Biochemist: How does a binder grip a surface where acidic and basic side chains surround a loop rich in exposed backbone, with little hydrocarbon to bury? That is the problem at this site on a GFA family protein from Lysobacter enzymogenes.

The target sequence is: MRTSLARNDVTESAIRGTCHCGTVEIVLATFPSTITECNCSLCRRYGVLWAYVEADQVLELPDPGLTDAYAWNGQNVDFLRCRDCGCITHWVPRKKGRTSRGINARIFDPELVAQSKRIFRDGANK

The starting nanobody is: QVQLQESGGGLVQAGSSLRLACAATGSDFSLYIMGWYRQAPGKQRGMVAIINIFGRTHYADSVKGRFTISRDNAKNTVYLQMNSLKPEDTATYYCHARFHPPGSTSLTYFTYWGQGTQVTVSS

Modelled complex:
């Protein structure tokens, strides 16, 4: 959580990504060194690169009121997009107790994506 | 630098209305996504409402239909009209500003919080 009041200001180490219109913001403690390109039916249509993180690496996720959800493929996760501009931002697990998150790496500074190792995942053969 | 000052809080009965205001100084207010957040004792701070630089508004489910956020860029002020108040709305309400110029994909991050104004709703 940002802790500065009244005149502050910048959290120097946090890694921040936003949808195009800025309504949705996601804040990570660190940016993963790997990002995943998945070829499954949904992911190839989204065109996203996934940064997989655990919940304790996520400093801020948007309030549910800022996003719309789509659930597919056994309905294990909610795929979230900005309610205003439509950008795909992340997924969260539907099942209680799961702590993994997928964050759309492309909502962050392109230099972070360029520095990360790209991994291919064959989701289409599931 | 942006400074934010909230006003309009107080103690009211359930079913009453209050109007919060947040006056911003020190920058061009029109380039900021403005919001109201609240924190009750023992709970995490949560979003109540935001209004983006294009004027589009978004609300937490718990306040939809009862609360309205608006902004007056000429006065550098954002408002929260709170109707049909419930005891569960009791919290400290914070104004929040986040810099987001149109078209930016790389974030020079500027965010500011007000000092908060107390809203207490008795049954």
């Amino acid at each position: 959580m940002r802790t500065s009041l009244a005149r502050n200001d910048v959290t120097e180490s946090a890694i921040r990504g936003t949808c195009h219109c800025g309504t949705v913001e996601i804040v990570l403690a660190t940016f993963p060194s790997t990002i995943t390109e998945c070829n499954c039916s949904l992911c190839r249509r989204y065109g996203v690169l996934w940064a997989y993180v655990e919940a304790d690496q996520v400093l801020e996720l948007p309030d549910p009121g800022l996003t719309d959800a789509y659930a597919w493929n056994g309905q294990n996760v909610d795929f979230l997009r900005c309610r205003d501009c439509g950008c795909i931002t992340h997924w969260v697990p539907r099942k209680k107790g799961r702590t993994s998150r997928g964050i759309n790496a492309r909502i962050f500074d392109p230099e972070l994506v360029a520095q990360s190792k790209r991994i291919f995942r064959d989701g289409a053969n599931k | 630098q942006v400074q934010l000052q909230e006003s309009g809080g107080g103690l009211v009965q359930a079913g009453s209305s209050l109007r919060l205001a947040c006056a911003a100084t020190g920058s061009d207010f029109s380039l900021y996504i403005m919001g109201w957040y609240r924190q009750a004792p023992g709970k995490q701070r949560g979003m109540v409402a935001i209004i983006n630089i294009f004027g589009r508004t978004h609300y937490a489910d718990s306040v939809k239909g009862r609360f309205t956020i608006s902004r007056d860029n000429a006065k550098n002020t954002v408002y929260l009209q709170m109707n049909s108040l419930k005891p569960e709305d009791t919290a400290t309400y914070y104004c929040h500003a986040r810099f987001h110029p149109p078209g930016s994909t790389s974030l020079t991050y500027f965010t500011y919080w007000g000092q908060g104004t107390q809203v207490t709703v008795s049954s």

Structural biologist: Numbering runs sequentially along each chain, with no antibody scheme. All the structures and outcomes are computed, and none has been checked by experiment.

Biochemist: Take I50S+L107Y first. The binder's I50, in CDR2, rests against target T23 and L66, while L107, in CDR3, only grazes target R16, G17 and T18.

Structural biologist: The calculation disfavors the pair, and the variant has no reliable placement on the target. Serine may give up useful hydrophobic contact, or tyrosine may fit poorly; the two can't be separated.

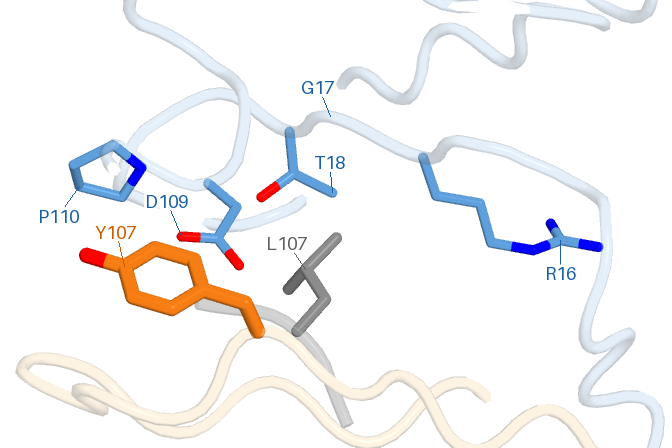
The L107Y substitution near target R16, T18 and D109, with the old side chain gray, the new one orange and target residues blue. In every panel, a dashed line is a polar contact in that particular model; only those that persist from model to model count as bonds in the text.

Biochemist: What about R98Y? This CDR3 arginine hydrogen-bonds to the target's G22 backbone and lies against E25, forming a salt bridge.

Structural biologist: It comes out behind in the prediction, with no trustworthy binding geometry. Tyrosine lacks the positive charge and probably can't reproduce those polar contacts.

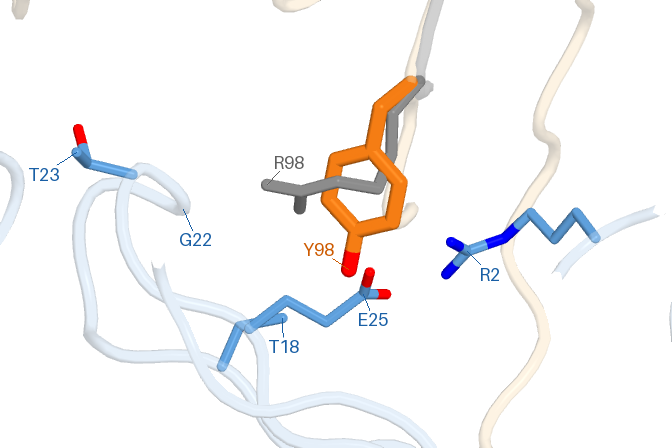
R98Y, overlaid on the earlier pose, with target G22, T23 and E25.

Biochemist: And F110N, at a CDR3 position with no lasting target contact?

Structural biologist: That is predicted to be neutral. The asparagine just brushes target N8, so neither side chain seems to contribute much.

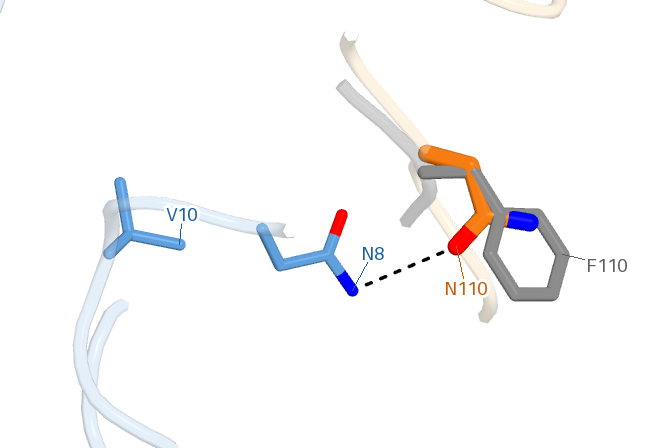
F110N beside target N8 and V10.

Biochemist: Suppose the lightly touching L107 is changed alone, as L107S.

Structural biologist: It is predicted to be tolerated, without gain. Serine makes no steady contact, suggesting that leucine adds little in this design.

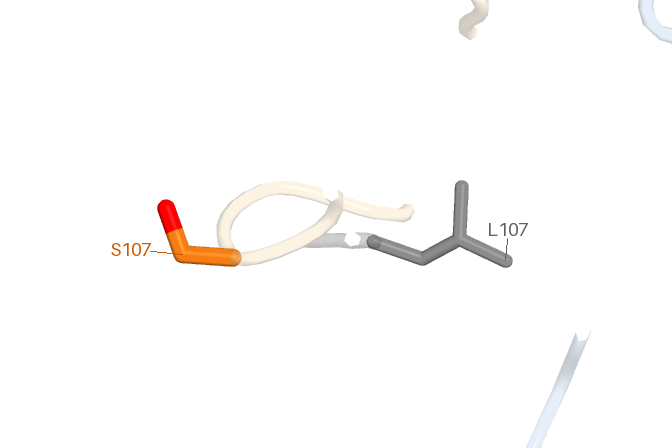
L107S, with the old binder overlaid on the new pose and no target residue close enough to draw.

Biochemist: The binder's Y109, in CDR3, leans on target R16. How does Y109E do?

Structural biologist: The modelled interaction gets weaker. A carboxylate beside arginine sounds attractive, but no dependable pose emerges, so there are no contacts to explain the result.

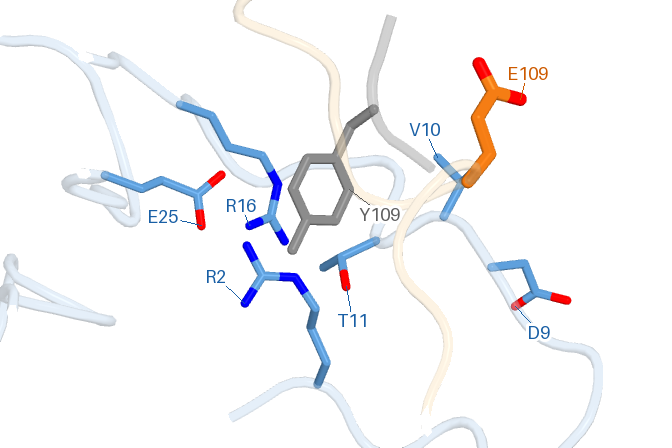
Y109E, overlaid on the earlier pose, with target R2, R16 and E25.

Biochemist: And R98L+Y109N, replacing the partners of target G22, E25 and R16 together?

Structural biologist: That is predicted to be deleterious, again without a convincing pose. Losing the salt bridge is a plausible cause, though either substitution could contribute. The starting sequence remains the best design so far.

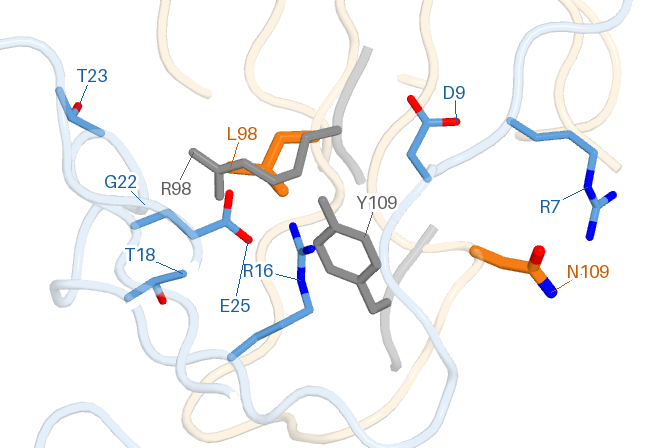
R98L+Y109N with target R16, G22 and E25.

Biochemist: What does T57A do? That CDR2 threonine has no consistent contact with the target.

Structural biologist: The calculation favors it, and it is carried forward. Alanine makes no lasting contact either, so the interface doesn't explain the gain.

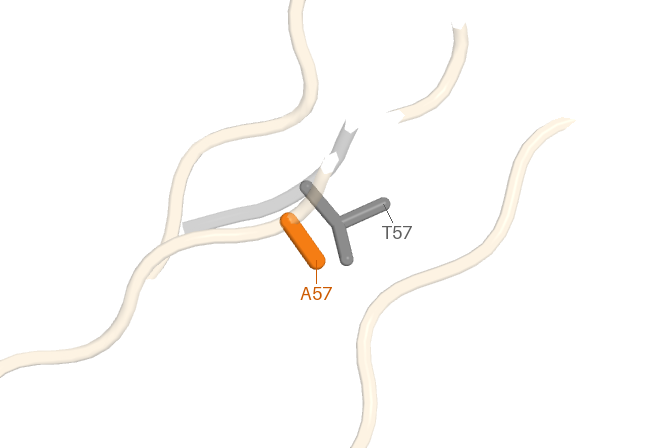
T57A, with no target residue close enough to draw.

Biochemist: On that background, consider I33V. The CDR1 isoleucine sits against target G22.

Structural biologist: The modelled interaction gets stronger, so V33 joins A57 in the best design so far. Valine keeps the G22 contact, and binder Y109 gains a hydrogen bond to the target's R16 backbone. Glycine exposes the main chain, and a slightly smaller hydrophobic group may let the binder settle against it more comfortably.

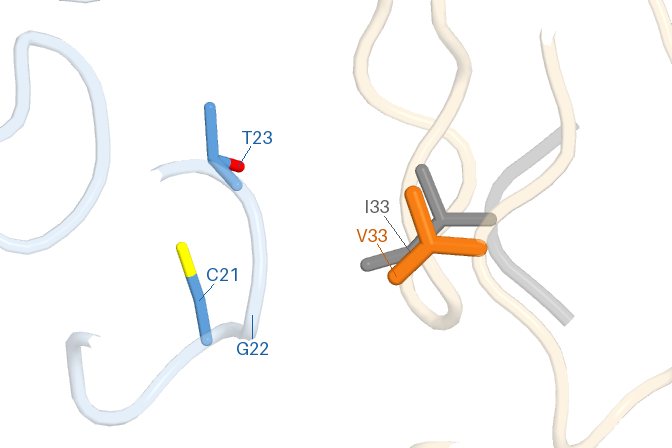
I33V against target C21, G22 and T23.

Biochemist: How about T105R, at a CDR3 position without a steady partner?

Structural biologist: The prediction hardly moves, and it isn't kept. Arginine forms salt bridges with target D109 and E111 and contacts P110, while binder L107 loses target F108. That loss, or the cost of desolvating the charges, may cancel the benefit.

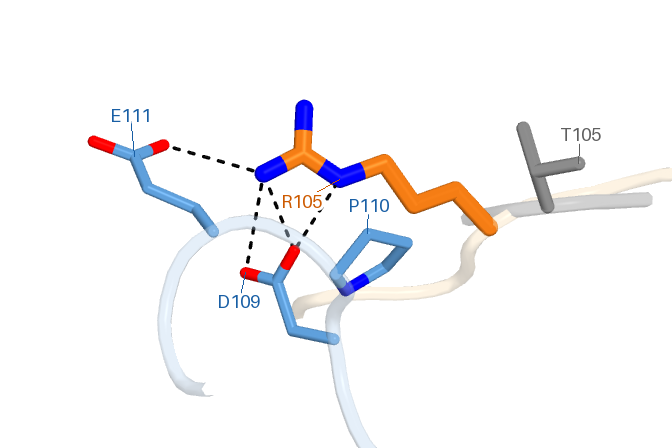
T105R with target D109, P110 and E111.

Biochemist: Next is Y59R+Y112R. Binder Y59, in CDR2, skims target G65, and Y112, in CDR3, skims A6 and N8.

Structural biologist: Together they are predicted to be neutral and aren't retained. R59 still skims G65, and R112 has no stable partner. Elsewhere, binder Y109 trades its hydrogen bond to the target's R16 backbone for another with that residue, L107 leaves target D109, and K64 escapes the like charge of target R83. These changes may roughly balance.

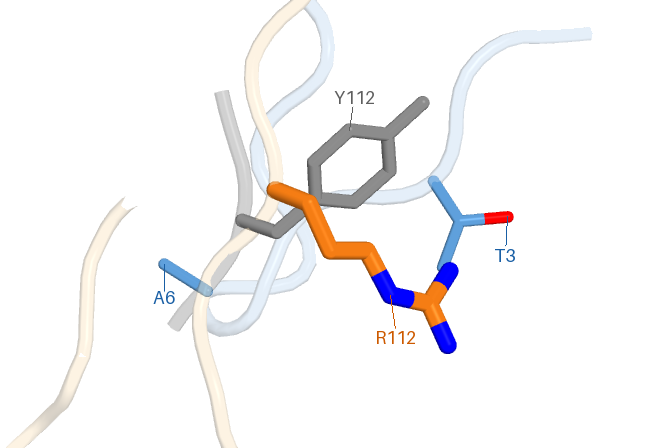
Y112R near target T3 and A6.

Biochemist: What of R56L+L107N? Binder R56, in CDR2, lies against target D84 and pairs with its charge, and L107 now rests on target F108 and D109.

Structural biologist: This variant comes out behind in the prediction. L56 touches D84 but can't form the salt bridge, and N107 only grazes target R16 and D109. I suspect the lost charge pair, but neither substitution is isolated.

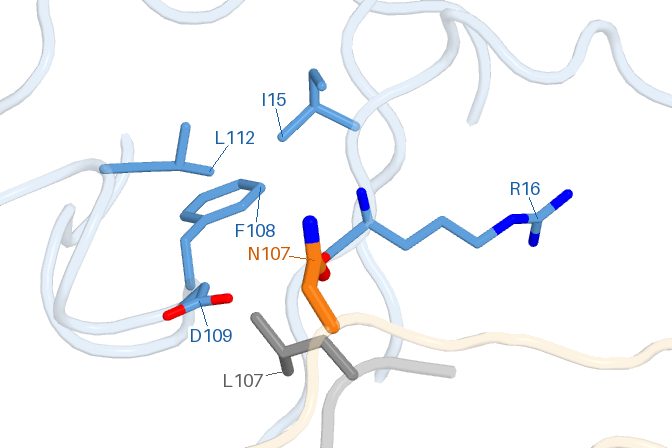
L107N with target R16, F108 and D109.

Biochemist: Binder N52, also in CDR2, hydrogen-bonds to target T23 and D84. What happens with N52I?

Structural biologist: It is disfavored by the calculation. Isoleucine meets target C21 and T23, and the pose shifts. Binder Y112 gains contact with target N8, but L107 loses F108 and Y109 loses its bond to the R16 backbone. Hydrophobic contact apparently can't replace the amide's hydrogen bonds.

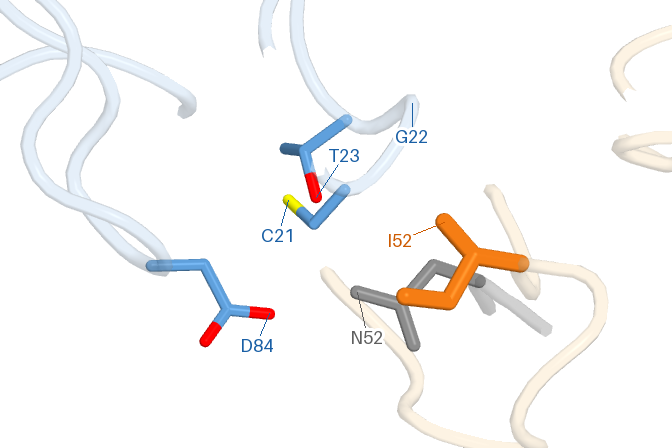
N52I among target C21, T23 and D84.

Biochemist: Then I50V+Y109D? Binder I50 contacts target T23 and L66, while Y109 lies on R16 and T18 and bonds to the R16 backbone.

Structural biologist: The pair is predicted to be tolerated, with no advantage, and isn't kept. Valine has no steady contact, aspartate hardly reaches R16, and binder H100 loses target C21. The contacts don't explain why this costs so little, but those side chains evidently aren't indispensable here.

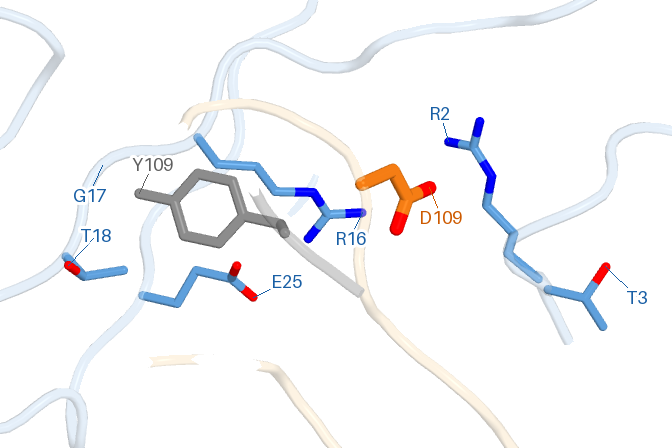
Y109D near target R16, T18 and E25.

Biochemist: Back at the valine that covers target G22, how does V33Q fare?

Structural biologist: The modelled interaction gets much weaker. Glutamine only brushes G22 and T23, binder L107 loses target F108, and Y109's bond to the R16 backbone disappears. A longer, polar side chain probably fits badly where compact valine sits well.

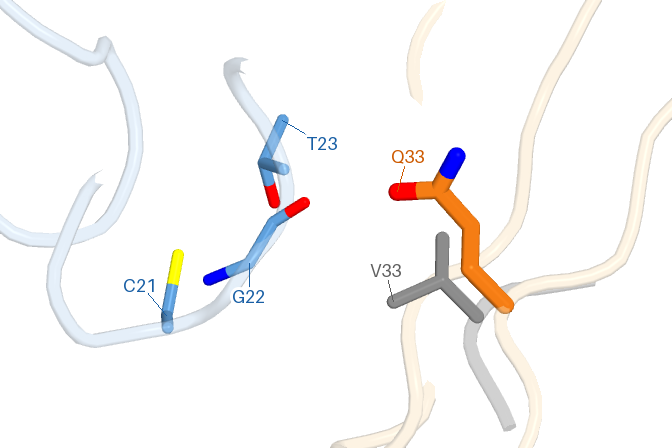
V33Q beside target C21, G22 and T23.

Biochemist: And T111H? This CDR3 threonine lightly touches target A6, N8 and T11.

Structural biologist: It is predicted to be damaging. Histidine makes only glancing contact with target S4, R7 and N8, and binder Y109 again loses its backbone hydrogen bond. The bulkier ring may nudge CDR3 out of position.

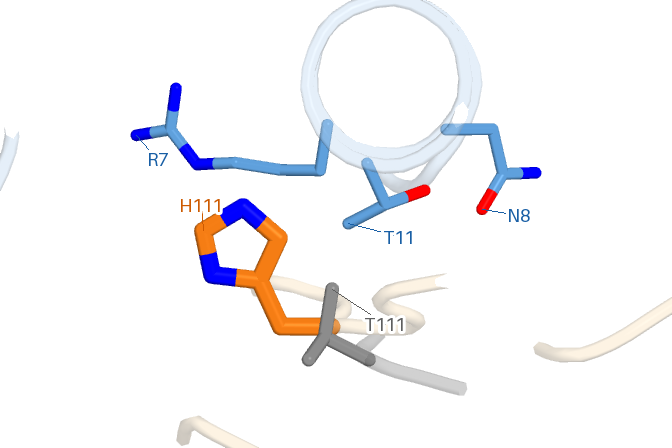
T111H near target R7, N8 and T11.

Biochemist: Consider H58Q+P101D. Binder H58, in CDR2, touches target T23, L66 and D84 and hydrogen-bonds to D84; P101, in CDR3, has no regular contact.

Structural biologist: The pair comes out ahead in the prediction, and both enter the best design so far. Q58 rests on target L66 and R83, D101 has no steady partner, and binder P102 now meets target H20. Meanwhile binder I50 loses T23, L107 loses F108 and Y109 loses T18. Glutamine may fit better, or removing proline may relax CDR3, but neither can be credited alone.

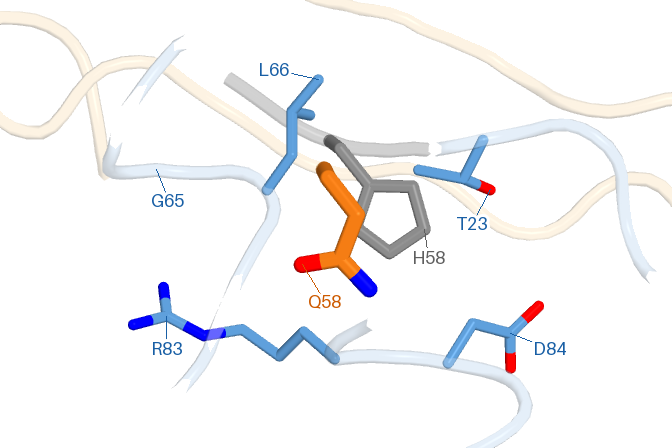
H58Q with target T23, L66, R83 and D84.

Biochemist: What does R98L do by itself here, with the arginine still engaging target G22 and E25?

Structural biologist: It is predicted to be strongly deleterious. Leucine still touches E25, but the salt bridge and the hydrogen bond to G22 are gone. As with tyrosine, bulk seems no substitute for the guanidinium group.

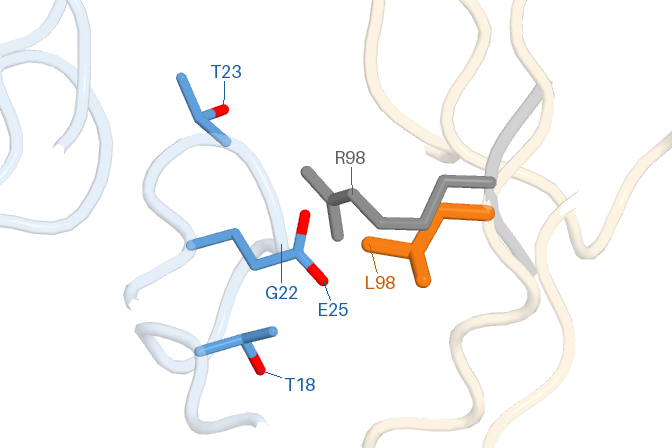
R98L with target G22, T23 and E25.

Biochemist: And N52D, at the asparagine that bonds to target T23 and D84?

Structural biologist: The calculation heavily disfavors it. Aspartate has nearly the same shape, but it loses the amide donor and puts a negative charge beside D84. Repulsion probably compounds the loss of hydrogen bonds.

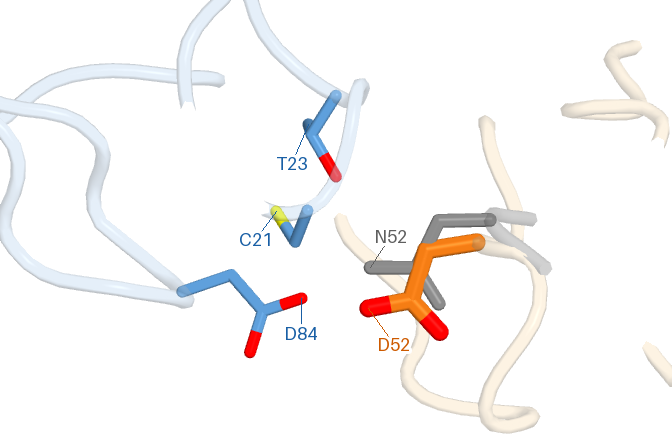
N52D beside target C21, T23 and D84.

Biochemist: Which design is best overall?

Structural biologist: The one carrying I33V+T57A+H58Q+P101D. It comes out far ahead of the start in the prediction, with a confidently modelled interface.

Its sequence is: QVQLQESGGGLVQAGSSLRLACAATGSDFSLYVMGWYRQAPGKQRGMVAIINIFGRAQYADSVKGRFTISRDNAKNTVYLQMNSLKPEDTATYYCHARFHDPGSTSLTYFTYWGQGTQVTVSS

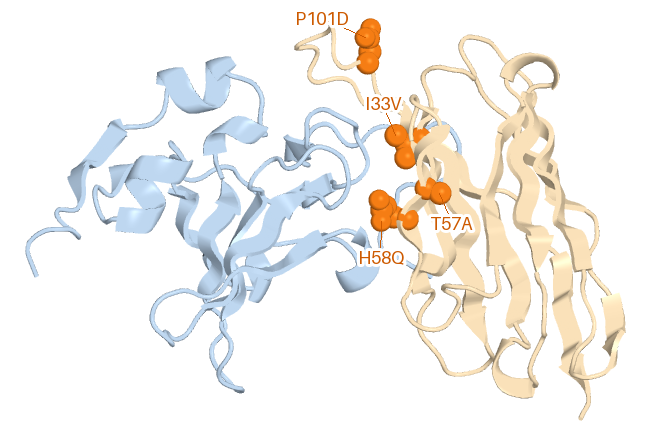
The final complex, with the target pale blue, the binder pale orange and side chains that differ from the start as orange spheres.

Biochemist: So what does this target want from a binder?

Structural biologist: The predictions favor a close fit around the target's H20 to T23 loop, with polar partners for the nearby acids. That means arginine at binder position 98 for target E25 and the G22 backbone, a neutral hydrogen-bonding amide at 52 for T23 and D84, and a small hydrophobic residue at 33 over G22. Binder R56 also pairs with D84, though its value is never isolated. Binder H100 bonds to the loop's backbone, F54 covers target C21, and M47, I50 and Q58 gather around target L66, but these roles rest mainly on the modelled structure. Alanine at 57 is favored for unclear reasons, and Q58 and D101 only as a pair.

The predictions argue against an acid or a hydrophobe at binder position 52, losing the charge at 98, a long polar side chain at 33, and histidine at 111. Binder Y109 is context-dependent, and extra salt bridges from position 105 bring no computed gain.